Our target is a bacterial protein annotated as argininosuccinate lyase: MKTLISAALVLGALAVHSPAQAEDLEFLLYNDSSSDLVEFNISPASSGDWENDLLEGGYLAPGYEIGVDIADGLTTCIYDIRGIFADGSEAEDFGLNLCDLGEYTFTD

We start from this antibody Fv: VH: EVKLEESGGGLVQPGGSMKLSCVASRFTFSEYAMNWVRQSPEKGLEWVAQIFPETFGSATHYAESVKGRFTISRDDSKSSVYLQMNNLRAEDTGIYYCTGNDFDNWGQGTLVTVSA VL: DIVMTQAAPSVPVTPGESVSISCRSSKSKGPYTIIAYVYWFLQRPGQSPQLLIYRASYRASGVPDRFSGSGSGTAFTLRISRVEAEDVGVYYCMQARIPTGTFGAGTKLELK

Computed backbone of the complex, before any changes:
Amino acid sequence: MKTLISAALVLGALAVHSPAQAEDLEFLLYNDSSSDLVEFNISPASSGDWENDLLEGGYLAPGYEIGVDIADGLTTCIYDIRGIFADGSEAEDFGLNLCDLGEYTFTD
Amino acid sequence: EVKLEESGGGLVQPGGSMKLSCVASRFTFSEYAMNWVRQSPEKGLEWVAQIFPETFGSATHYAESVKGRFTISRDDSKSSVYLQMNNLRAEDTGIYYCTGNDFDNWGQGTLVTVSA
Amino acid sequence: DIVMTQAAPSVPVTPGESVSISCRSSKSKGPYTIIAYVYWFLQRPGQSPQLLIYRASYRASGVPDRFSGSGSGTAFTLRISRVEAEDVGVYYCMQARIPTGTFGAGTKLELK
Repeated sequence: MKTLISAALVLGALAVHSPAQAEDLEFLLYNDSSSDLVEFNISPASSGDWENDLLEGGYLAPGYEIGVDIADGLTTCIYDIRGIFADGSEAEDFGLNLCDLGEYTFTD
Repeated sequence: EVKLEESGGGLVQPGGSMKLSCVASRFTFSEYAMNWVRQSPEKGLEWVAQIFPETFGSATHYAESVKGRFTISRDDSKSSVYLQMNNLRAEDTGIYYCTGNDFDNWGQGTLVTVSA
Repeated sequence: DIVMTQAAPSVPVTPGESVSISCRSSKSKGPYTIIAYVYWFLQRPGQSPQLLIYRASYRASGVPDRFSGSGSGTAFTLRISRVEAEDVGVYYCMQARIPTGTFGAGTKLELK
């Protein structure tokens, strides 16, 4: 079964160094659910507000993945995420350690 | 070897309609998303529409420039994808290609000319 | 929307030279962004586009190793070492994002 399109793989150059307090984070976001992901939000866990929708008029179809870049200048590893799907469902996950995770997967 | 073959292009007046077809051979068509991409001298290559496999929800997606006027569909039993084009405009003129989800296989293209 | 810019509309080359073709994507706003998947295509005169490079650096099946891709973020490069006459044509970059298929305007590789 081909749920994995060959466009799906670890992306990009490693983060270049800046002064020691800031690192960019990258991870792969997979949609292994049965509905299009139509909004994706991320925030540092210390924040009370979601940032803008990263998909900006796009979507992530079932069986696909995309790379996500976090370049907010913070040293935290701990983030919250939210996905909103075309079928009206939502998924949230709080307190993710994105320095340790290389990927995150939405499932049904 | 994968082979994609487009057909159905031709000359049409503005406001007219046309249906394009693309027939695939030599791969498991029902498991793959399919795309239409068009090419014109003015705009170059432009993605037009995508349809996902029935086994994964059959979602359809369109470029903003064609939304509401074009409809992509598929018939897995015939290994075919279609593009119904309505309310055609001069800017829709171009060569229309079908291609797979990895853009690794392209047909020869079919020419659509919308001429006032 | 993402815009893919190929600043050079043409690049003259002598067979045996090495050349680079550049592509730049517009940056999404803010510090939280989607990483672009960049593809490179060659369209020879009278032919359909042919995939050369997917996801910035992986060669498609059957593509000679004198073609290589590099880059990340917003800046991407296709390098062709030891250019051959059969390499003439128009090179397109594309960002494969959903919805997919945002193409650059193309860079024509021409023999001097």

The site centres on the target strand from Tyr64 to Ile70, along with nearby loop residues such as Leu54 and Tyr59. In the starting model, CDR-L1 lies along that strand, pairing backbone to backbone.

Antibody residues carry H: or L: for the heavy or light chain, each numbered sequentially, and unprefixed residues belong to the target. Nothing here is measured: both the structures and the effects on binding are computational predictions. A script chooses the mutations, always making them on the best design so far.

## Candidate 1

We begin with tryptophan in place of L:Tyr32, which nestles among Ile42, Glu51, Leu54 and Ile70 and hydrogen-bonds to Asp72. Computed binding goes down. The complex cannot be modelled reliably, so we can only suspect that the larger ring fits poorly or that the hydroxyl is missed.

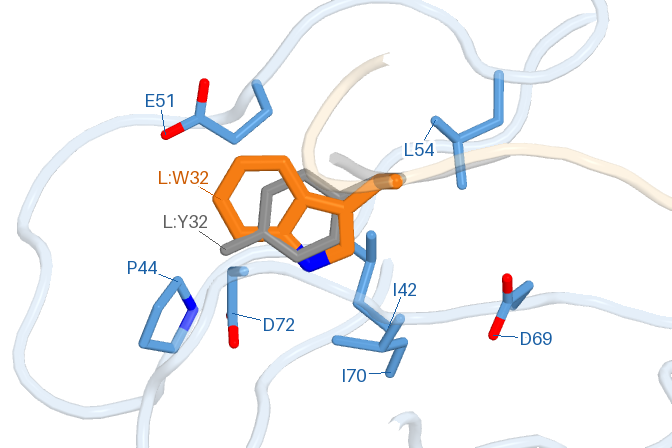
Tryptophan (orange) in place of L:Tyr32 (gray), with target residues in blue, including Ile42, Leu54 and Asp72. Only one of the repeated predictions is pictured each time, with dashes for its possible hydrogen bonds; the discussion ignores those that don't recur across predictions.

## Candidate 2

Now take tryptophan in place of H:Phe52, which touches Ala61 and Tyr64, and phenylalanine in place of L:Ile35, which lies against Glu26 and Gly67 through Asp69. The pair is predicted to be neutral and is not kept. The antibody shifts, and the tryptophan trades Tyr64 for Pro62. The phenylalanine preserves the old contacts, including a backbone bond to Gly67.

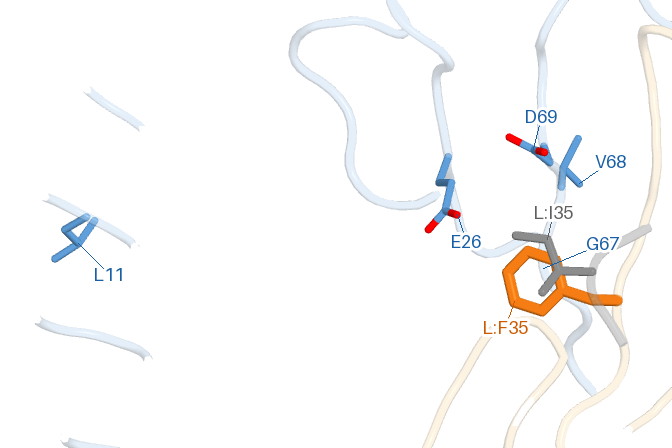
Phenylalanine in place of L:Ile35, beside Glu26, Gly67, Val68 and Asp69.

## Candidate 3

Next comes glutamine in place of H:Asn101, a CDR-H3 residue resting on Ile5. Computed binding hardly changes, so we stay with the start. In a shifted pose, the longer amide only grazes Tyr64.

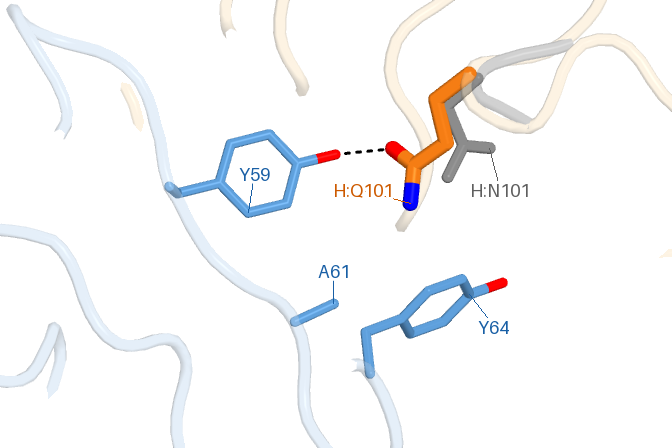
Glutamine in place of H:Asn101 near Tyr59, Ala61 and Tyr64, with the old binder overlaid on the new pose.

## Candidate 4

Here we have glycine in place of H:Ala59, leucine in place of L:Lys29, phenylalanine in place of L:Tyr32 and isoleucine in place of L:Pro99. The alanine brushes Asp36, the lysine has no stable partner, the tyrosine bonds to Asp72 and the proline meets Tyr59. The set is predicted to be deleterious. No trustworthy pose emerges, and we cannot single out a cause.

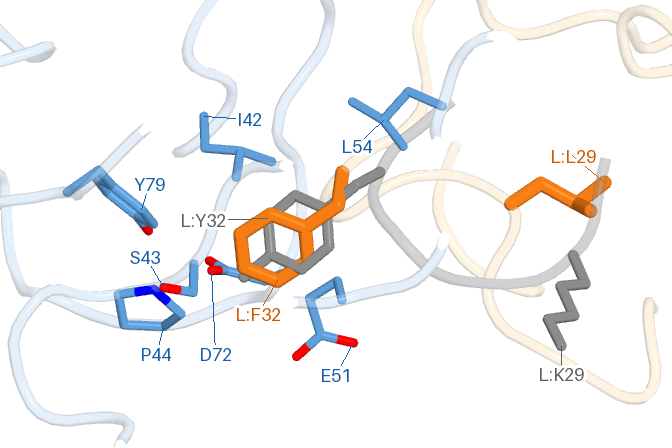
Phenylalanine in place of L:Tyr32 and leucine in place of L:Lys29, with Ile42, Glu51 and Asp72.

## Candidate 5

Consider leucine in place of L:Pro31, whose backbone pairs with Ala71, together with arginine in place of L:Tyr32, the ring beside Ile42 and Asp72. This candidate is inferior by the score, and its placement is uncertain. Losing proline may loosen the loop, and arginine may suit the partly hydrophobic surroundings poorly.

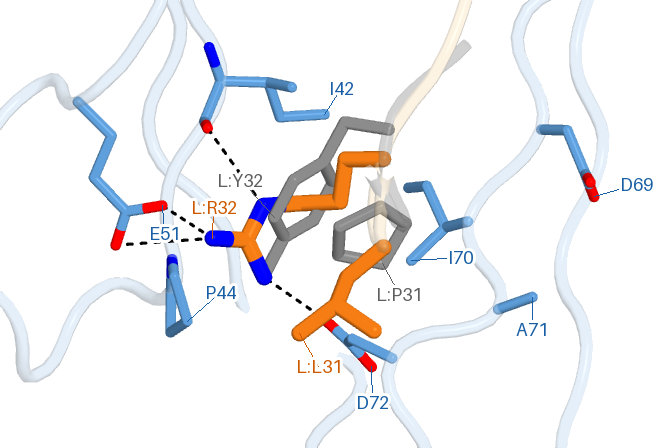
Leucine in place of L:Pro31 and arginine in place of L:Tyr32, near Glu51, Ala71 and Asp72.

## Candidate 6

This time, phenylalanine in place of L:Tyr32, Asp72's partner, comes with valine in place of L:Ile34, which touches Leu54, Leu55 and Ile66. Computed binding goes down, with no dependable structure to inspect. One mutation removes a hydroxyl and the other trims a hydrophobic side chain, so either could be responsible.

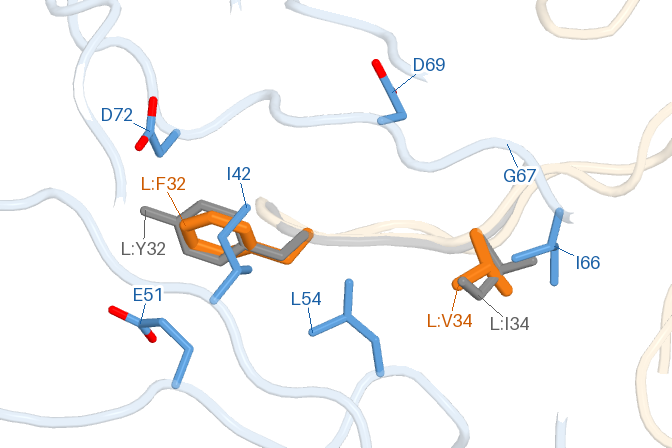
Phenylalanine in place of L:Tyr32 and valine in place of L:Ile34, with Leu54, Ile66 and Asp72.

## Candidate 7

What about tyrosine in place of H:Phe56, which leans on Lys2, plus phenylalanine in place of L:Tyr32 at Asp72? The combination is predicted to be deleterious, and the pose is unresolved. Every candidate that replaces L:Tyr32 has fared this way. That suggests its ring and hydroxyl work together, although phenylalanine is never tested alone.

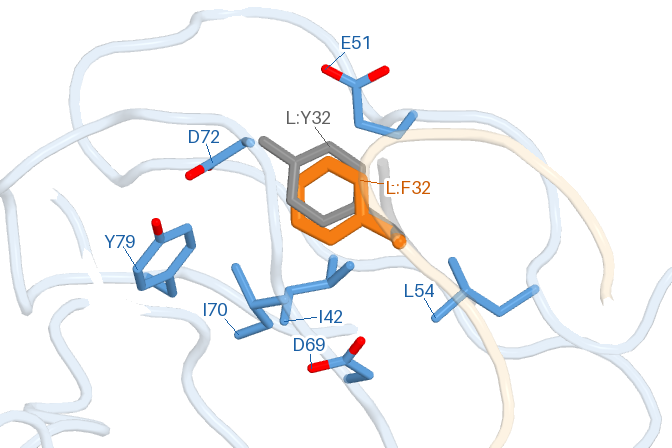
Phenylalanine in place of L:Tyr32, among Ile42, Leu54, Ile70 and Asp72.

## Candidate 8

In CDR-H1 we see serine in place of H:Tyr32, which only skims Lys2. The mutation is predicted to be neutral, and the starting design stands. The pose moves and serine finds no lasting contact, so this ring seems to contribute little.

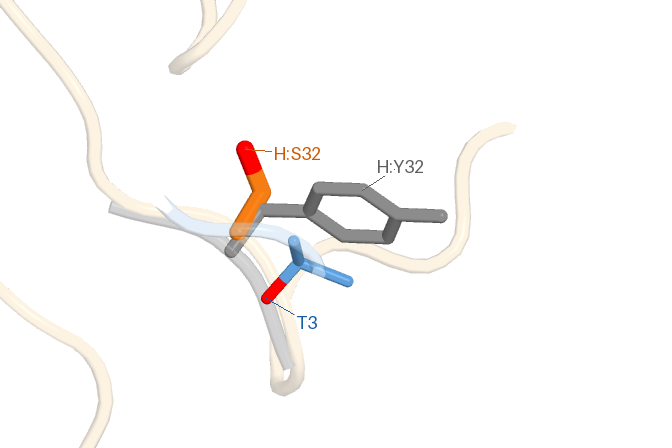
Serine in place of H:Tyr32 near Thr3, with the old binder overlaid on the new pose.

## Candidate 9

The heavy chain gets isoleucine in place of H:Phe52 and leucine in place of H:Phe56, removing one ring from Ala61 and Tyr64 and another from Lys2. The light chain gets serine in place of L:Thr33, whose backbone pairs with Asp69, and serine in place of L:Arg97, which grazes Glu56.

Computed binding goes up, and all four mutations carry forward. The antibody repositions, bringing H:Ile52 onto Tyr59 and H:Leu56 onto Asp36 and Ala86. L:Ser33 keeps the backbone bond, while L:Ser97 has no regular partner. Smaller side chains may let CDR-H2 settle differently, but the credit belongs to the group.

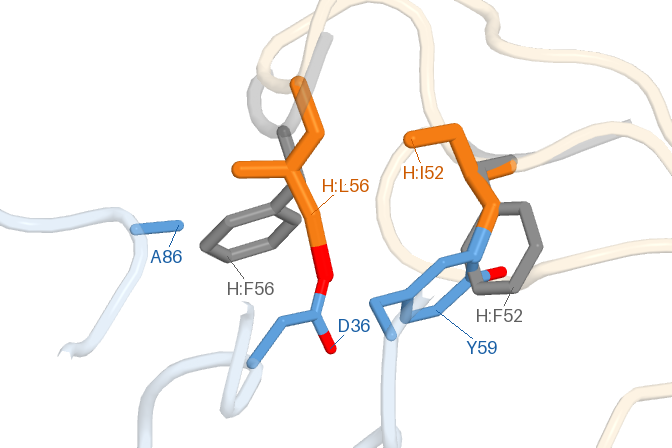
Isoleucine in place of H:Phe52 and leucine in place of H:Phe56 near Asp36, Tyr59 and Ala86, with the old binder overlaid on the new pose.

## Candidate 10

Now we have isoleucine in place of H:Pro53, which lightly touches Tyr59. Computed binding stays about level, and the mutation is left behind. Although L:Pro99 picks up contact with Tyr59, the isoleucine itself does not engage the target.

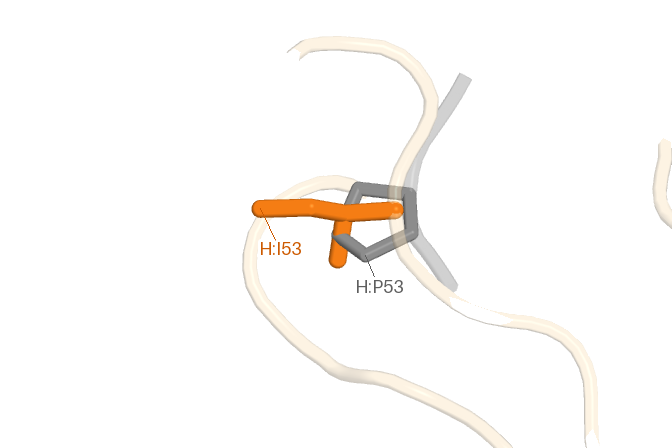
Isoleucine in place of H:Pro53, with the old binder overlaid on the new pose and no target residue close enough to draw.

## Candidate 11

Next is asparagine in place of H:Ile52, which sits against Tyr59. This is predicted to be beneficial and gives a new best design so far. The asparagine hydrogen-bonds to Asp36, the pose shifts, and L:Tyr39 gains a bond to Glu65. An amide can donate a hydrogen bond to a carboxylate, as isoleucine cannot, which plausibly explains part of the gain.

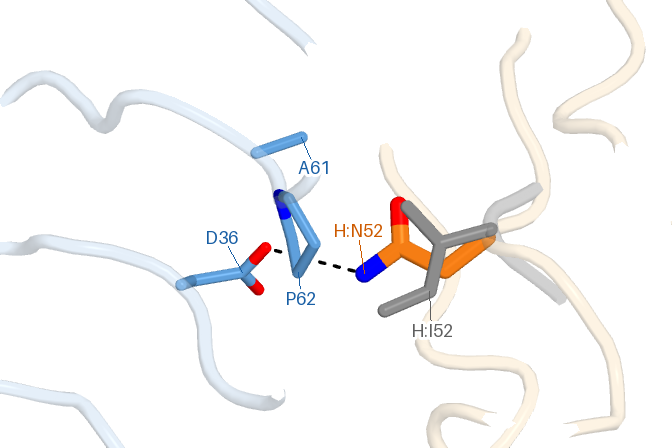
Asparagine in place of H:Ile52 near Asp36, Ala61 and Pro62, with the old binder overlaid on the new pose.

## Candidate 12

In CDR-L3, take tyrosine in place of L:Ser97, which now brushes Ile66, and leucine in place of L:Ile98, which contacts Leu55, Tyr59 and Ile66. The pair is inferior by the score and is dropped. Tyrosine reaches Ile66, but leucine exchanges Ile66 for Gly58, and L:Arg55 loses contact with Tyr30. The rearranged packing may be less snug.

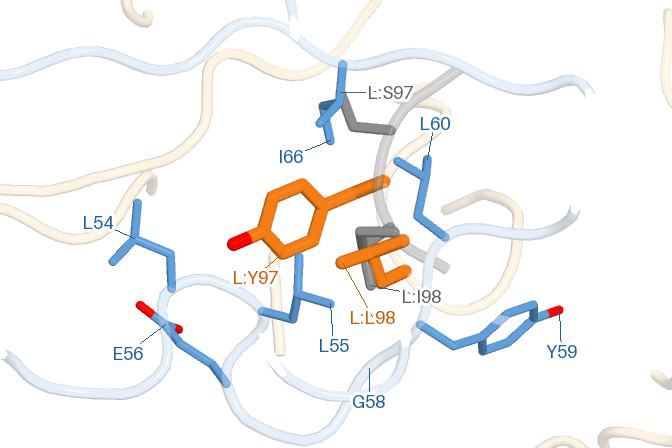
Tyrosine in place of L:Ser97 and leucine in place of L:Ile98, with Leu55, Gly58, Tyr59 and Ile66.

## Candidate 13

What happens with arginine in place of H:Asn52, the hydrogen-bond partner of Asp36? Computed binding goes down, so asparagine stays. Arginine forms a salt bridge with Asp36 and bonds to Tyr59, and H:Asp102 gains a bond to Tyr64. However, H:Gln50 abandons Tyr64 for Tyr59, and H:Leu56 loses Ser34. Accommodating the long side chain may cost its neighbours more than the charge pair returns.

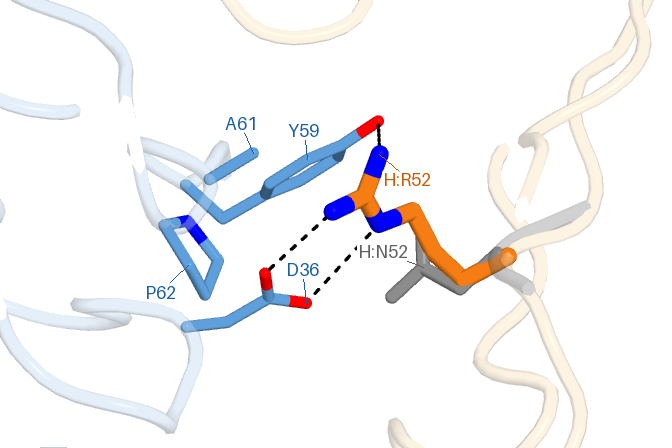
Arginine in place of H:Asn52 near Asp36 and Tyr59, with the old binder overlaid on the new pose.

## Candidate 14

Here we combine tyrosine in place of H:Leu56, currently against Ser34 and Pro62, with glutamine in place of H:Asn101, which now touches Tyr64 and bonds to it through the backbone. The candidate is superior by the score, and we keep both. The contacts are unchanged, so they do not explain the gain. Glutamine was neutral earlier, but in another pose, so we cannot simply credit the tyrosine.

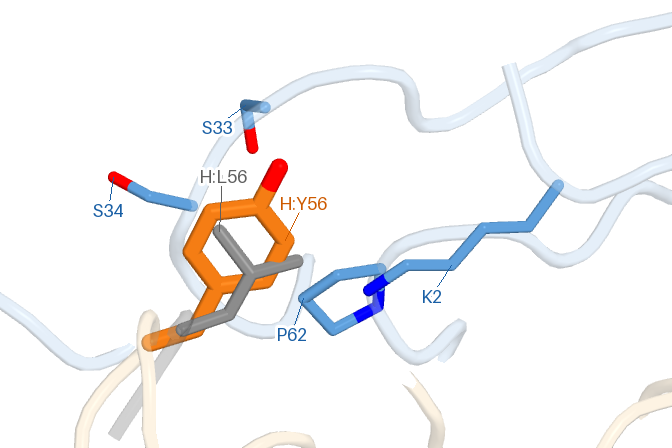
Tyrosine in place of H:Leu56, beside Ser33, Ser34 and Pro62.

## Candidate 15

Now consider glycine in place of H:Glu31, which has no consistent target contact, and leucine in place of L:Ile34, currently touching Leu54 and Ile66. Together they are predicted to be beneficial, and both join the best design so far. Glycine remains unengaged, while leucine keeps both partners and adds Leu55. Fuller hydrophobic packing may outweigh a lost bond between L:Ser28 and Glu56, though removing a negative charge could also help against this acidic target.

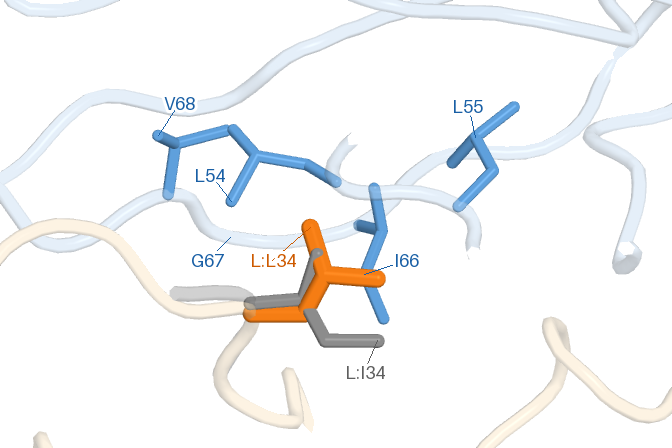
Leucine in place of L:Ile34, with Leu54, Leu55 and Ile66.

## Candidate 16

This candidate has tyrosine in place of H:Ala33, which just reaches Tyr64, and tyrosine in place of L:Ser33, the backbone partner of Asp69. Computed binding goes down sharply, and neither is kept.

Yet H:Tyr33 meets Ala61 and Tyr64 and bonds to the backbone of Pro62, while L:Tyr33 adds packing and a hydrogen bond at Asp69. H:Gln50 gains Tyr59, and L:Tyr37 gains Glu65. The losses all involve Tyr64: its bond to H:Asn35 and its packing with H:Gln50 and H:Gln101. Crowding there is a plausible cause, though neither mutation is tested separately.

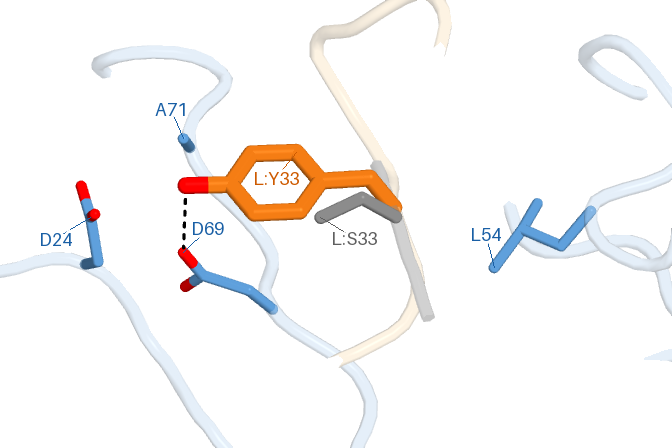
Tyrosine in place of L:Ser33, near Asp24, Asp69 and Ala71.

## Candidate 17

We turn to valine in place of L:Pro99, which at this stage has no persistent contact. The mutation is predicted to be deleterious, so proline remains. Valine reaches Gly58 and Tyr59, and the backbone of L:Gly73 bonds to Glu26, but L:Ile35 loses Val68. Proline may matter mainly for the loop's shape.

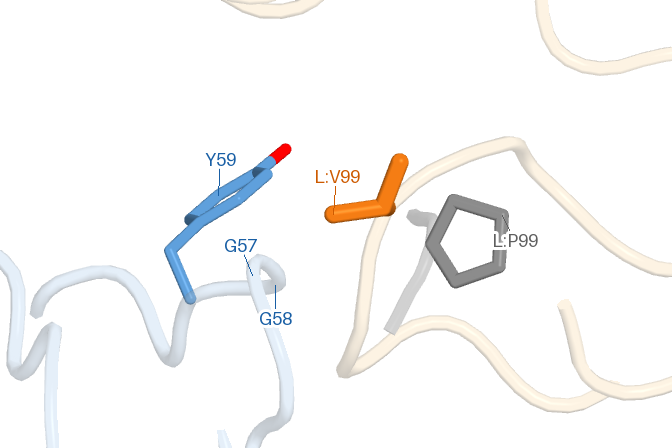
Valine in place of L:Pro99, beside Gly57, Gly58 and Tyr59.

## What the predictions favor

The best design overall is candidate 15, whose predicted binding is far better than the start's: VH: EVKLEESGGGLVQPGGSMKLSCVASRFTFSGYAMNWVRQSPEKGLEWVAQINPETYGSATHYAESVKGRFTISRDDSKSSVYLQMNNLRAEDTGIYYCTGQDFDNWGQGTLVTVSA VL: DIVMTQAAPSVPVTPGESVSISCRSSKSKGPYSLIAYVYWFLQRPGQSPQLLIYRASYRASGVPDRFSGSGSGTAFTLRISRVEAEDVGVYYCMQASIPTGTFGAGTKLELK

Its mutations are H:Gly31, H:Asn52, H:Tyr56, H:Gln101, L:Ser33, L:Leu34 and L:Ser97, and its interface is modelled with confidence.

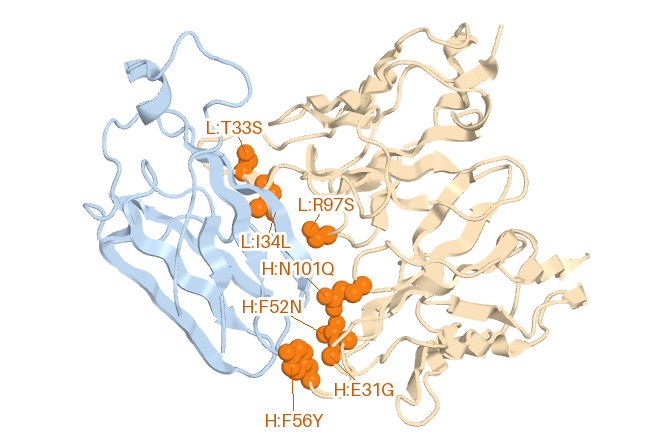
The whole final complex, with the target pale blue, the binder pale orange and side chains that differ from the start as orange spheres.

So what does this target want? The predictions favor a CDR-L1 that pairs with the target's backbone, through L:Pro31, L:Ser33 and L:Ile35 to Ala71, Asp69 and Gly67. They favor keeping L:Tyr32, whose ring covers hydrophobic residues while its hydroxyl can reach Asp72. Aliphatic side chains suit the neighbouring patch, with L:Leu34 against Leu54, Leu55 and Ile66, and L:Ile98 against Tyr59 and Ile66.

On the heavy chain, they favor a compact hydrogen-bond donor, H:Asn52, facing Asp36, and they accommodate the ring of H:Tyr56 over Ser34 and Pro62. The amide residues H:Asn35, H:Gln50 and H:Gln101 hold Tyr64.

They argue against replacing L:Tyr32 or L:Pro99, and against bulky rings at position 33 of both chains together. More generally, they disfavor larger side chains that win new contacts while disturbing those already made around Tyr64.